Biochemist: What surface does the binder cover on our target, a bacterial MIP18 family-like domain-containing protein? The binder is a nanobody, and numbering runs sequentially along each chain.

Target: MDGDVPETGVVARAGNPLQPGTELASKEEIGEALKTVYDPEIPVDIYELGLIYEINIEISGDIKLVMTLTAPGCPVAGILPQQVADAAASVEGTGEIEVTLVWDPPWDTEKMSEDAKLALGMY

Starting binder: QLQLVESGGGLVQAGGSMRLSCAASGSIAGYTMGWHRQAPGKQRELVAAILLHLTLYDDSVKGRFTISRDNTKNTVYLQMNSLKVEDTAVYYCARGRYGDPENIYWGQGTQVTVSS

Co-folded model of the target and the binder:
């Protein structure tokens, strides 16, 4: 039994250093790109699920994302952080992407958007 | 066509416990299952919902009610503890579908009456 999902840390990376002088992507643009990433079991994108806790844009254009998962020990948890990193890296004006997985605060259904709750029939 | 049949309702004293069951005639795996209730003169309201490992509860029942399911029996449960007179209502089982909020299957309902 592999129960080591609870560890906190950097779990995914993507992208390349941004050329100096390039206009930086906005938090909103990065957020829109993250809406393309879906949980493989829950048919809602991970942004509307409330899995992204922080989007930190550095002056260099490097992006530090802090995220969580809907449950510790989910076997698909190994793929979502890399998908998040890749989605963020697809946005023009981003540098190197670093995704950190955290378990505090724990995710719960109240972190979902109202649209996500409606889409899932939890209304 | 899917049918949902609730059971387990009845009369119970305040502070007591009761367990509702909802037997589905087809698969519930991968669907959102829910318990709703409707008190006389009030709108039907969500009590609890479950999808996969996700649960959601109305604030008025958190800590007292637990929704669960057994996909192998196509059955959903609502364990109700520390019952209050305000919990008196007809309780309905529902199966919802992602992206189709108008395609909800409802049971016939079971009456829960909490006496003081």
């Amino acid at each position: 039994m592999d129960g080591d999902v609870p560890e906190t840390g950097v779990v995914a990376r993507a992208g390349n250093p941004l050329q100096p002088g390039t206009e930086l992507a906005s938090k909103e643009e990065i957020g829109e790109a993250l809406k393309t990433v879906y949980d493989p079991e829950i048919p809602v994108d991970i942004y509307e699920l409330g899995l992204i806790y922080e989007i930190n844009i550095e002056i260099s254009g490097d992006i530090k994302l802090v995220m969580t998962l809907t449950a510790p020990g989910c076997p698909v948890a190994g793929i979502l952080p890399q998908q998040v990193a890749d989605a963020a890296a697809s946005v023009e004006g981003t540098g190197e992407i670093e995704v950190t997985l955290v378990w505090d605060p724990p995710w719960d259904t109240e972190k979902m958007s109202e649209d996500a709750k409606l889409a899932l029939g939890m209304y | 066509q899917l049918q949902l049949v609730e059971s387990g309702g009845g009369l119970v004293q305040a502070g007591g416990s009761m367990r509702l069951s909802c037997a589905a005639s087809g698969s519930i795996a991968g669907y959102t299952m829910g318990w709703h209730r409707q008190a006389p003169g009030k709108q039907r309201e969500l009590v609890a919902a479950i999808l996969l490992h996700l649960t959601l509860y109305d604030d008025s029942v958190k800590g007292r009610f637990t929704i669960s399911r057994d996909n192998t029996k196509n059955t959903v449960y609502l364990q109700m503890n520390s019952l209050k007179v305000e919990d008196t209502a007809v309780y309905y089982c529902a199966r919802g579908r992602y992206g189709d909020p108008e395609n909800i299957y409802w049971g016939q309902g079971t009456q829960v009456t909490v006496s003081s």

Structural biologist: A largely hydrophobic patch, including target loop residues I42, P43 and W107, helical A119 and L120, and terminal M122 and Y123. The binder's CDR2 covers much of it, helped by T32 in CDR1 and Y98 in CDR3, while framework K62 forms a salt bridge with target E110. However plausible, all structures and binding effects here are computed, not measured.

Biochemist: What is the expected effect on binding of the binder changes T32Y, L52T, H53S and T55H?

Structural biologist: They are expected to diminish it. Binder T32 originally hydrogen-bonds to the target's L120 backbone, L52 rests against target E41 and I42, and H53 bonds to target T70. Shorter side chains at 52 and 53 may lose their reach, but the mutant cannot be placed reliably.

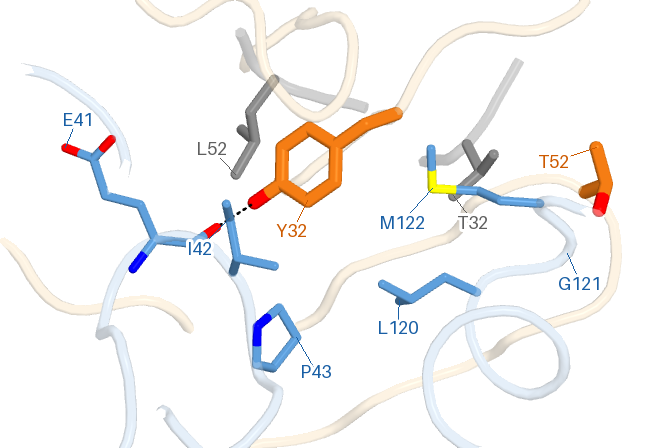
T32Y and L52T near target E41, I42 and L120, with old side chains gray, new ones orange and target residues blue. Dashes in these pictures mark polar contacts in a single prediction; the description keeps to bonds found in a majority of the models.

Biochemist: Evaluate T32R with L56Q: better binder, worse or equivalent?

Structural biologist: A worse binder, by prediction. Arginine puts a long, charged chain where threonine meets target L120 and G121, and glutamine replaces the leucine against target M122. Both may be too polar here, though their contacts are uncertain.

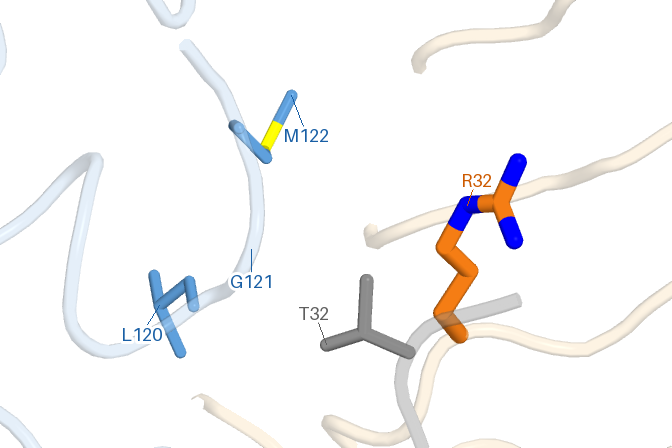
T32R near target L120, G121 and M122.

Biochemist: Will T32Y with Y98W let the binder engage more strongly?

Structural biologist: No, less strongly in the prediction. Binder Y98 lies against target P43, A119 and L120 and bonds to the P43 backbone. Tryptophan lacks its hydroxyl, and both changes add bulk, but without a dependable structure crowding is only a guess.

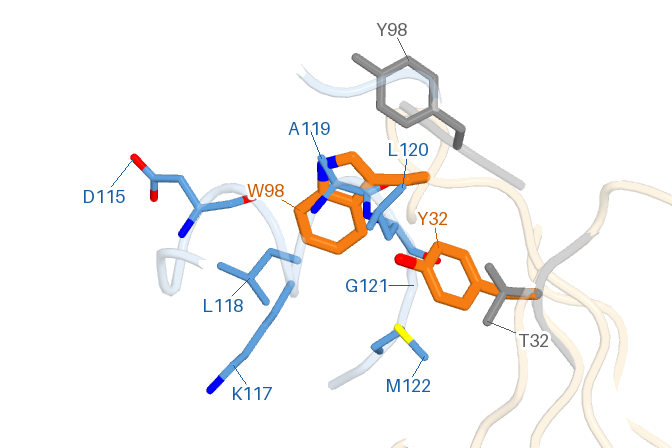
Y98W and T32Y laid onto the earlier pose, near target A119, L120 and G121.

Biochemist: Are T32V, L52H, L54I and I104V together favourable or unfavourable?

Structural biologist: Favourable, with a large predicted gain, and this becomes the working design. Binder V32 trades threonine's hydrogen bond for packing against target L120 and M122, and V104 in CDR3 also meets that methionine. H52 keeps target E41 but loses I42, while I54 retains target I42 and W107.

Elsewhere, framework L46 gains a backbone hydrogen bond to target Y123, binder A49 and L56 leave target M122, and Y98 loses its bond to target P43. A better nonpolar fit around the target's tail may explain the gain, but no single change can take the credit.

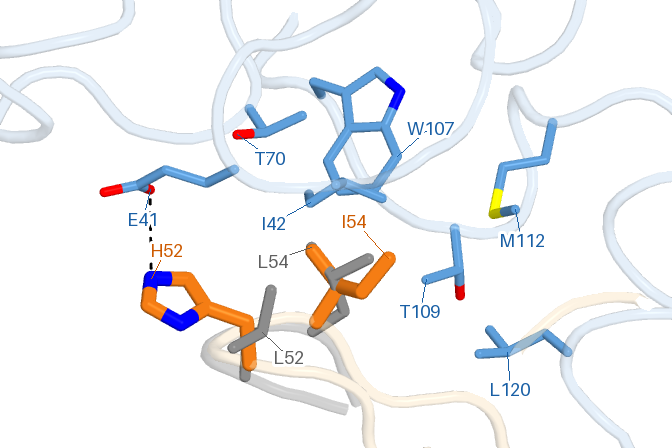
L54I and L52H near target E41, I42 and W107.

Biochemist: From that working design, which direction does binding move with L56R and Y98F?

Structural biologist: Sharply downward, as modelled. Binder L56 now lies against target K117 and L120, so arginine could face a like charge. Y98 now bonds to the target's A116 backbone, and phenylalanine has no hydroxyl to offer. Either could matter, and the mutant's placement is unresolved.

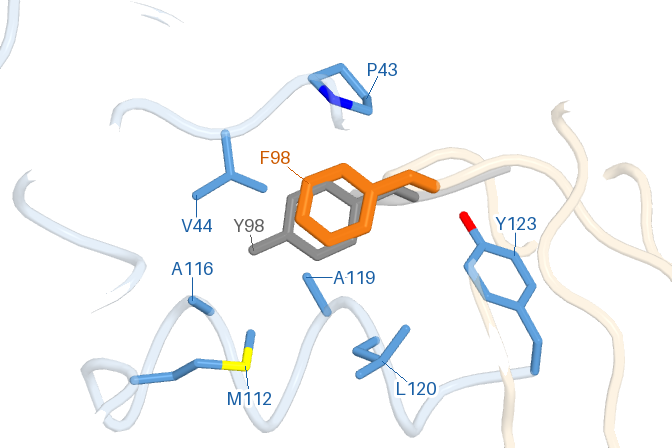
Y98F near target P43, A116 and L120.

Biochemist: Do G34R, T55P, Y98W and V104I hurt binding?

Structural biologist: Yes, they are predicted to hurt it badly. Binder T55 makes a backbone hydrogen bond to target T109, which proline could disturb, and arginine may not fit where G34 grazes target M122. The Y98 hydroxyl goes too. No trustworthy arrangement emerges to distinguish these explanations.

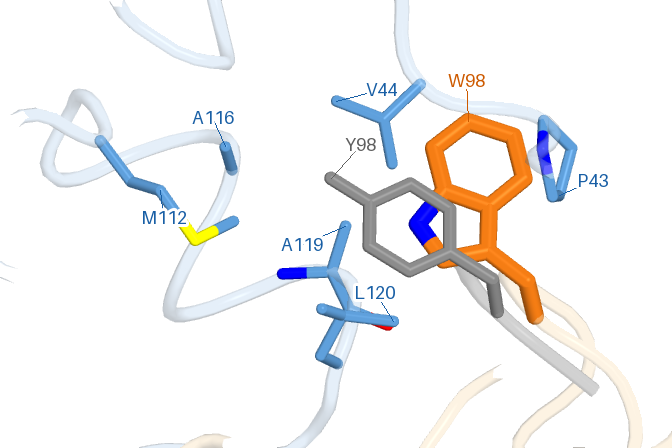
Y98W near target P43, V44 and A116.

Biochemist: What should I expect from V32W, G34R, A49W and A94W?

Structural biologist: Greatly diminished binding is expected. These small binder residues sit around target L120 and M122, and every replacement is much larger. They probably fill space those target side chains need, although the new contacts cannot be established.

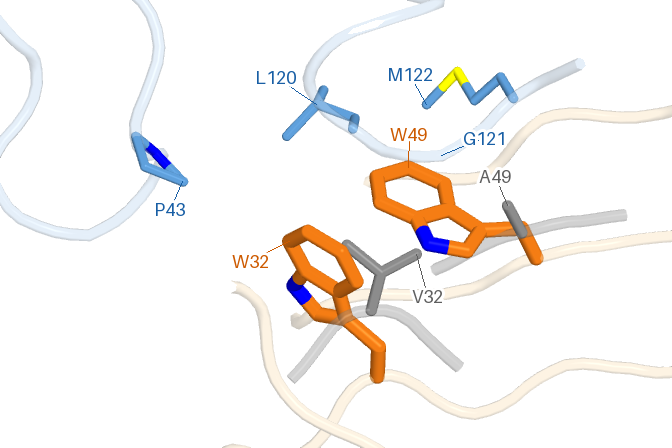
V32W and A49W near target L120, G121 and M122.

Biochemist: Is the mutant with M33Y, I54K, L56M and G99Y better, worse or equivalent?

Structural biologist: Far worse, by prediction, with no settled binding position. Lysine brings charge to where binder I54 meets target I42 and W107, a plausible penalty. The tyrosines also add bulk where M33 and G99 only brush the target.

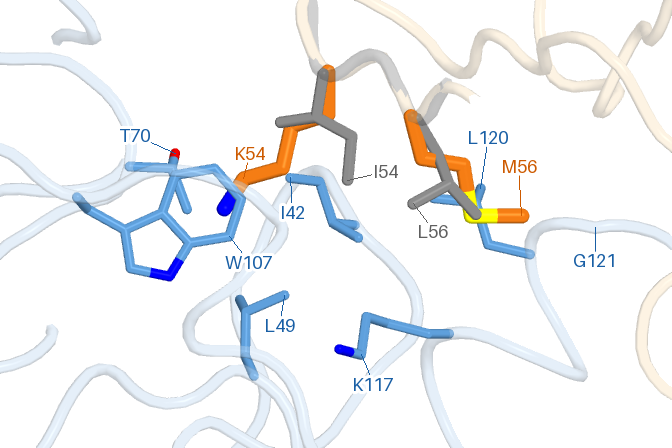
I54K and L56M laid onto the earlier pose, near target I42, W107 and K117.

Biochemist: Will L56F, Y98I, G99Q and P101V make it engage more strongly?

Structural biologist: No, much less strongly, as computed. Isoleucine cannot reproduce the broad ring of binder Y98 against target P43, V44, A119 and L120, or its hydroxyl. The P101 ring against target Y123 also goes. CDR3 may lose its fit, but the resulting complex is uncertain.

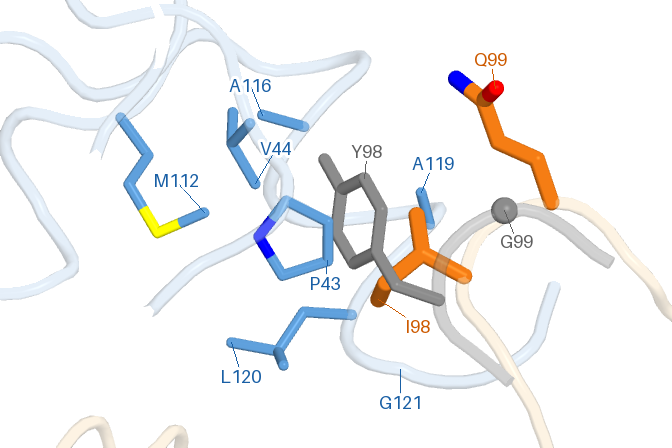
Y98I and G99Q laid onto the earlier pose, near target P43, A116 and A119.

Biochemist: State whether H53G, I54L, Y98F and V104I are favourable or unfavourable.

Structural biologist: Strongly unfavourable in the prediction. Positions 54 and 104 merely regain their starting residues. I suspect the loss of the groups that bond binder H53 to target T70 and Y98 to target A116, though there is no reliable structure to check.

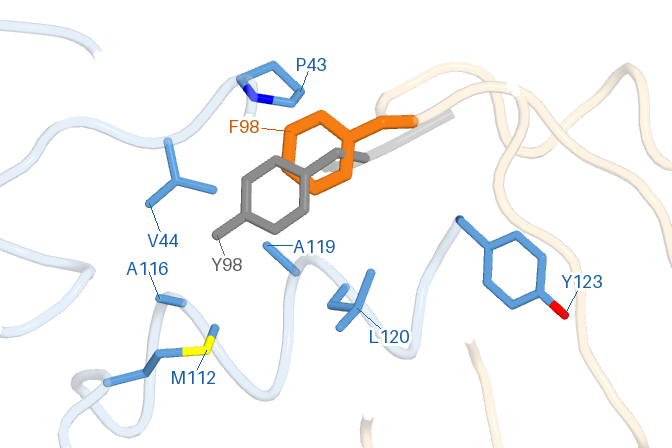
Y98F near target V44, A116 and A119.

Biochemist: Which way does binding move with L56Q and V104P?

Structural biologist: Steeply downward, as predicted. Glutamine makes the contact with target K117 and L120 more polar, while proline constrains the backbone where binder V104 meets target M122. Both could spoil nonpolar packing, but where this mutant sits is unclear.

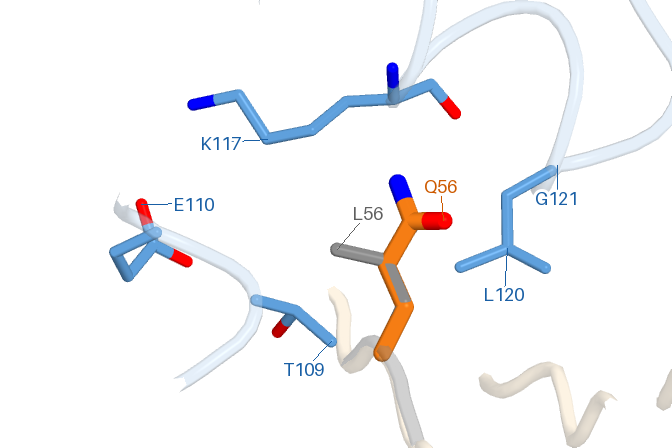
L56Q laid onto the earlier pose, near target K117 and L120.

Biochemist: Do L51V, H52K, A94R and Y98R hurt binding?

Structural biologist: Yes, the predicted loss is large, despite new polar contacts. Binder K52 forms a salt bridge with target D39, R94 bonds to the backbone of target M122 and Y123, and V51 keeps target L120. But the binder shifts. R98 lies against target Y38 and P43, giving up V44, A116, A119 and L120, while binder V32 leaves target M122 and L46 leaves target Y123. The new bonds apparently cannot repay those losses.

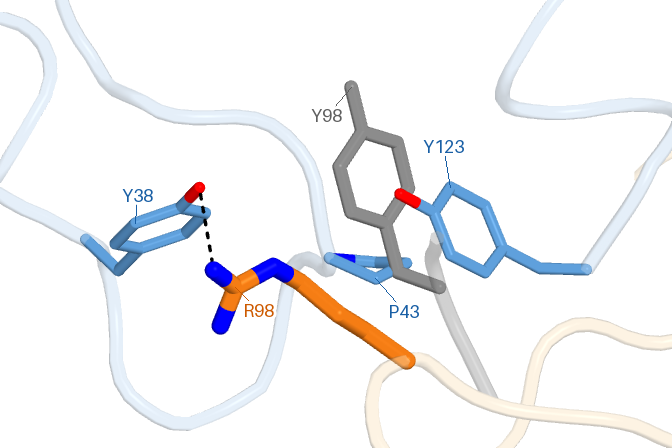
Y98R near target Y38, P43 and Y123, with the old binder laid onto the new pose.

Biochemist: What is the expected effect of A49M with P101W?

Structural biologist: It is expected to diminish binding greatly. Binder A49 sits against target L120, and P101 against target Y123. Both replacements are hydrophobic, so size or altered loop shape seems the likelier problem. The mutant's geometry is too doubtful to say more.

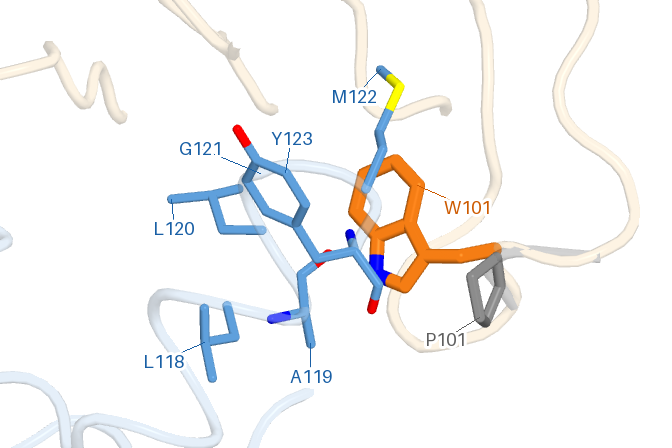
P101W laid onto the earlier pose, near target M122 and Y123.

Biochemist: Evaluate H53P, I54L, P101K and V104I: better, worse or equivalent?

Structural biologist: About equivalent in predicted binding, so the working design stays. Binder P53 gives up the bond to target T70 and meets I42, while L54 spreads across target I42, L49, W107, M112 and L120. K101 and I104 keep target Y123 and M122, respectively. The wider packing may offset the losses, which include binder L51's contact with target L120 and Y98's bond to target A116.

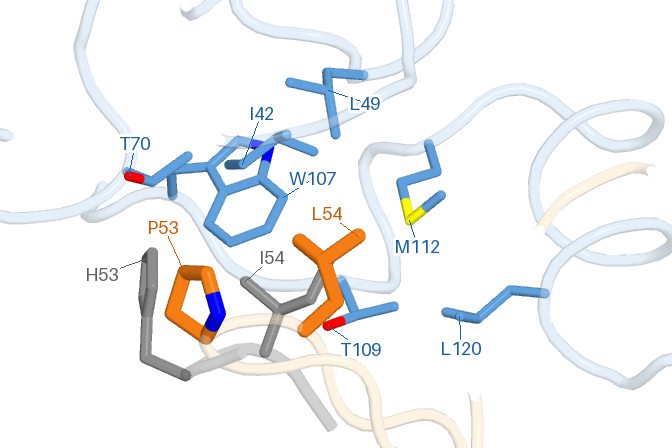
I54L and H53P near target I42, T70 and W107.

Biochemist: Will L51I, I54E, L56F and G99D strengthen engagement?

Structural biologist: No, it is modelled as far weaker, with no convincing placement. Glutamate replaces binder I54 against target I42 and W107, where burying a charge would probably be costly. Reshaping binder L51 and L56 beside target L120 could also contribute.

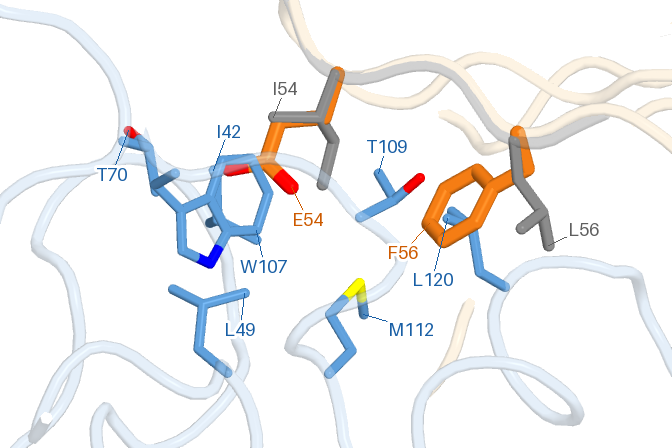
L56F and I54E laid onto the earlier pose, near target I42, W107 and L120.

Biochemist: Is L56I with R95D favourable or unfavourable?

Structural biologist: Very unfavourable, by prediction. Isoleucine moves a side-chain branch beside target K117 and L120, and aspartate reverses a charge at the base of CDR3. Binder R95 only grazes target M122 and the new contacts are unknown, so the interface offers little explanation.

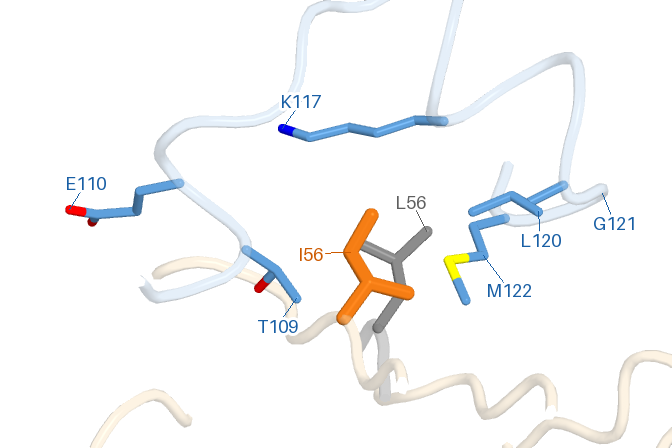
L56I near target T109, K117 and L120.

Biochemist: Where does binding go with G34I, L51R, I54N and G99L?

Structural biologist: Far downward, as computed. Binder L51 covers target L120, and I54 covers target I42 and W107, surfaces that arginine and asparagine probably suit poorly. Replacing the glycines may add crowding, though no clear binding mode emerges.

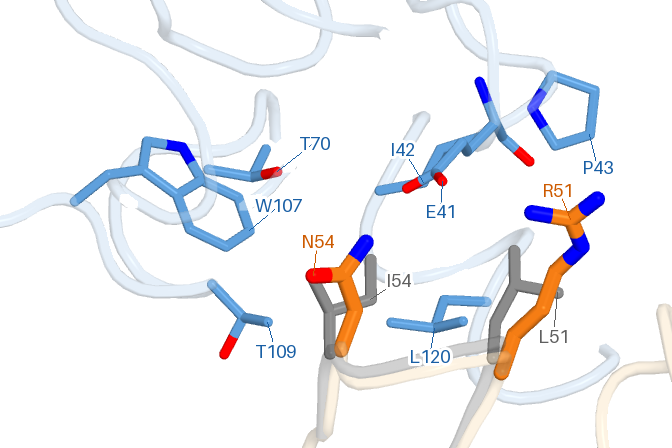
L51R and I54N laid onto the earlier pose, near target I42, W107 and L120.

Biochemist: Do A29S, H52I, G96S and P101K hurt binding?

Structural biologist: No, predicted binding is essentially unchanged, and they are not carried forward. Binder I52 meets target I42 in place of E41, and binder H53 joins it there. S29 makes no lasting contact, S96 only brushes target M122, and K101 keeps target Y123. These positions seem to allow some variation.

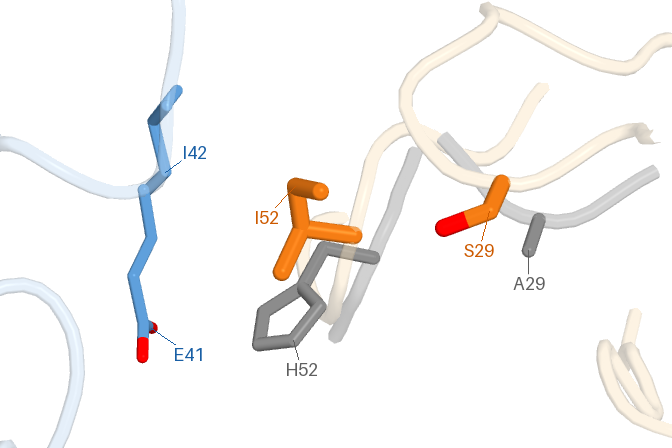
H52I and A29S, with target E41 and I42.

Biochemist: What effect is expected from T55V with V104I?

Structural biologist: They are expected to enhance binding, and both enter the working design. Binder V55 keeps the bond to target T109, which uses the backbone and needs no threonine hydroxyl. I104 stays against target M122. Both changes add nonpolar character, but the contacts are unchanged, so they explain neither the gain nor which change supplies it.

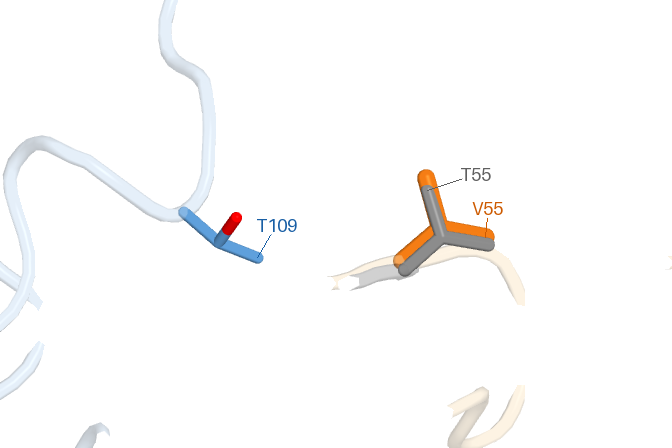
T55V beside target T109.

Biochemist: Which design comes out best overall?

Structural biologist: That one, carrying T32V, L52H, L54I and T55V, with position 104 back to isoleucine. It is predicted to bind far better than the start, with moderate confidence in its interface.

Final binder: QLQLVESGGGLVQAGGSMRLSCAASGSIAGYVMGWHRQAPGKQRELVAAILHHIVLYDDSVKGRFTISRDNTKNTVYLQMNSLKVEDTAVYYCARGRYGDPENIYWGQGTQVTVSS

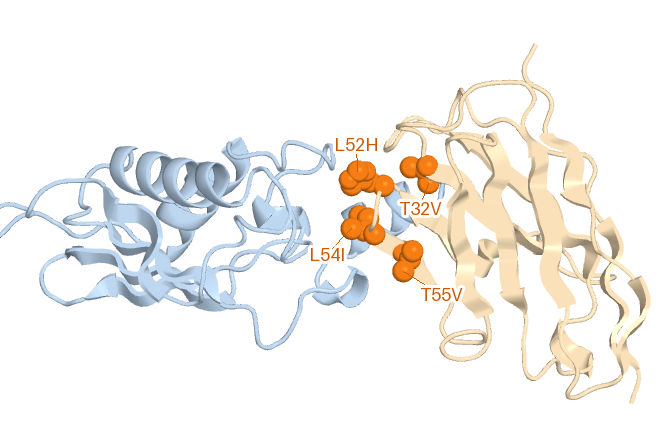
The whole final complex, with the target pale blue, the binder pale orange and side chains that differ from the start as orange spheres.

Biochemist: So what does this target want from a binder?

Structural biologist: The predictions favour modestly sized nonpolar side chains: binder V32, L51 and L56 around target L120, binder V32, A94 and I104 around target M122, and isoleucine or leucine at 54 against target I42 and W107. They also favour keeping Y98, whose ring covers target P43 and L120 and whose hydroxyl can reach the target backbone. Every mutant replacing binder L56 or Y98 fares worse, though always alongside other changes.

Polar contacts complete the interface: binder H36 to the target's G121 backbone, H53 to target T70, the V55 backbone to target T109, and K62 to target E110. Binder positions 52, 53 and 101 accept some alternatives in combination.

The predictions argue against bulk at binder positions 32, 34, 49 and 94, against charged or polar side chains at 51, 54 and 56, and against gaining a salt bridge at the expense of existing hydrophobic packing.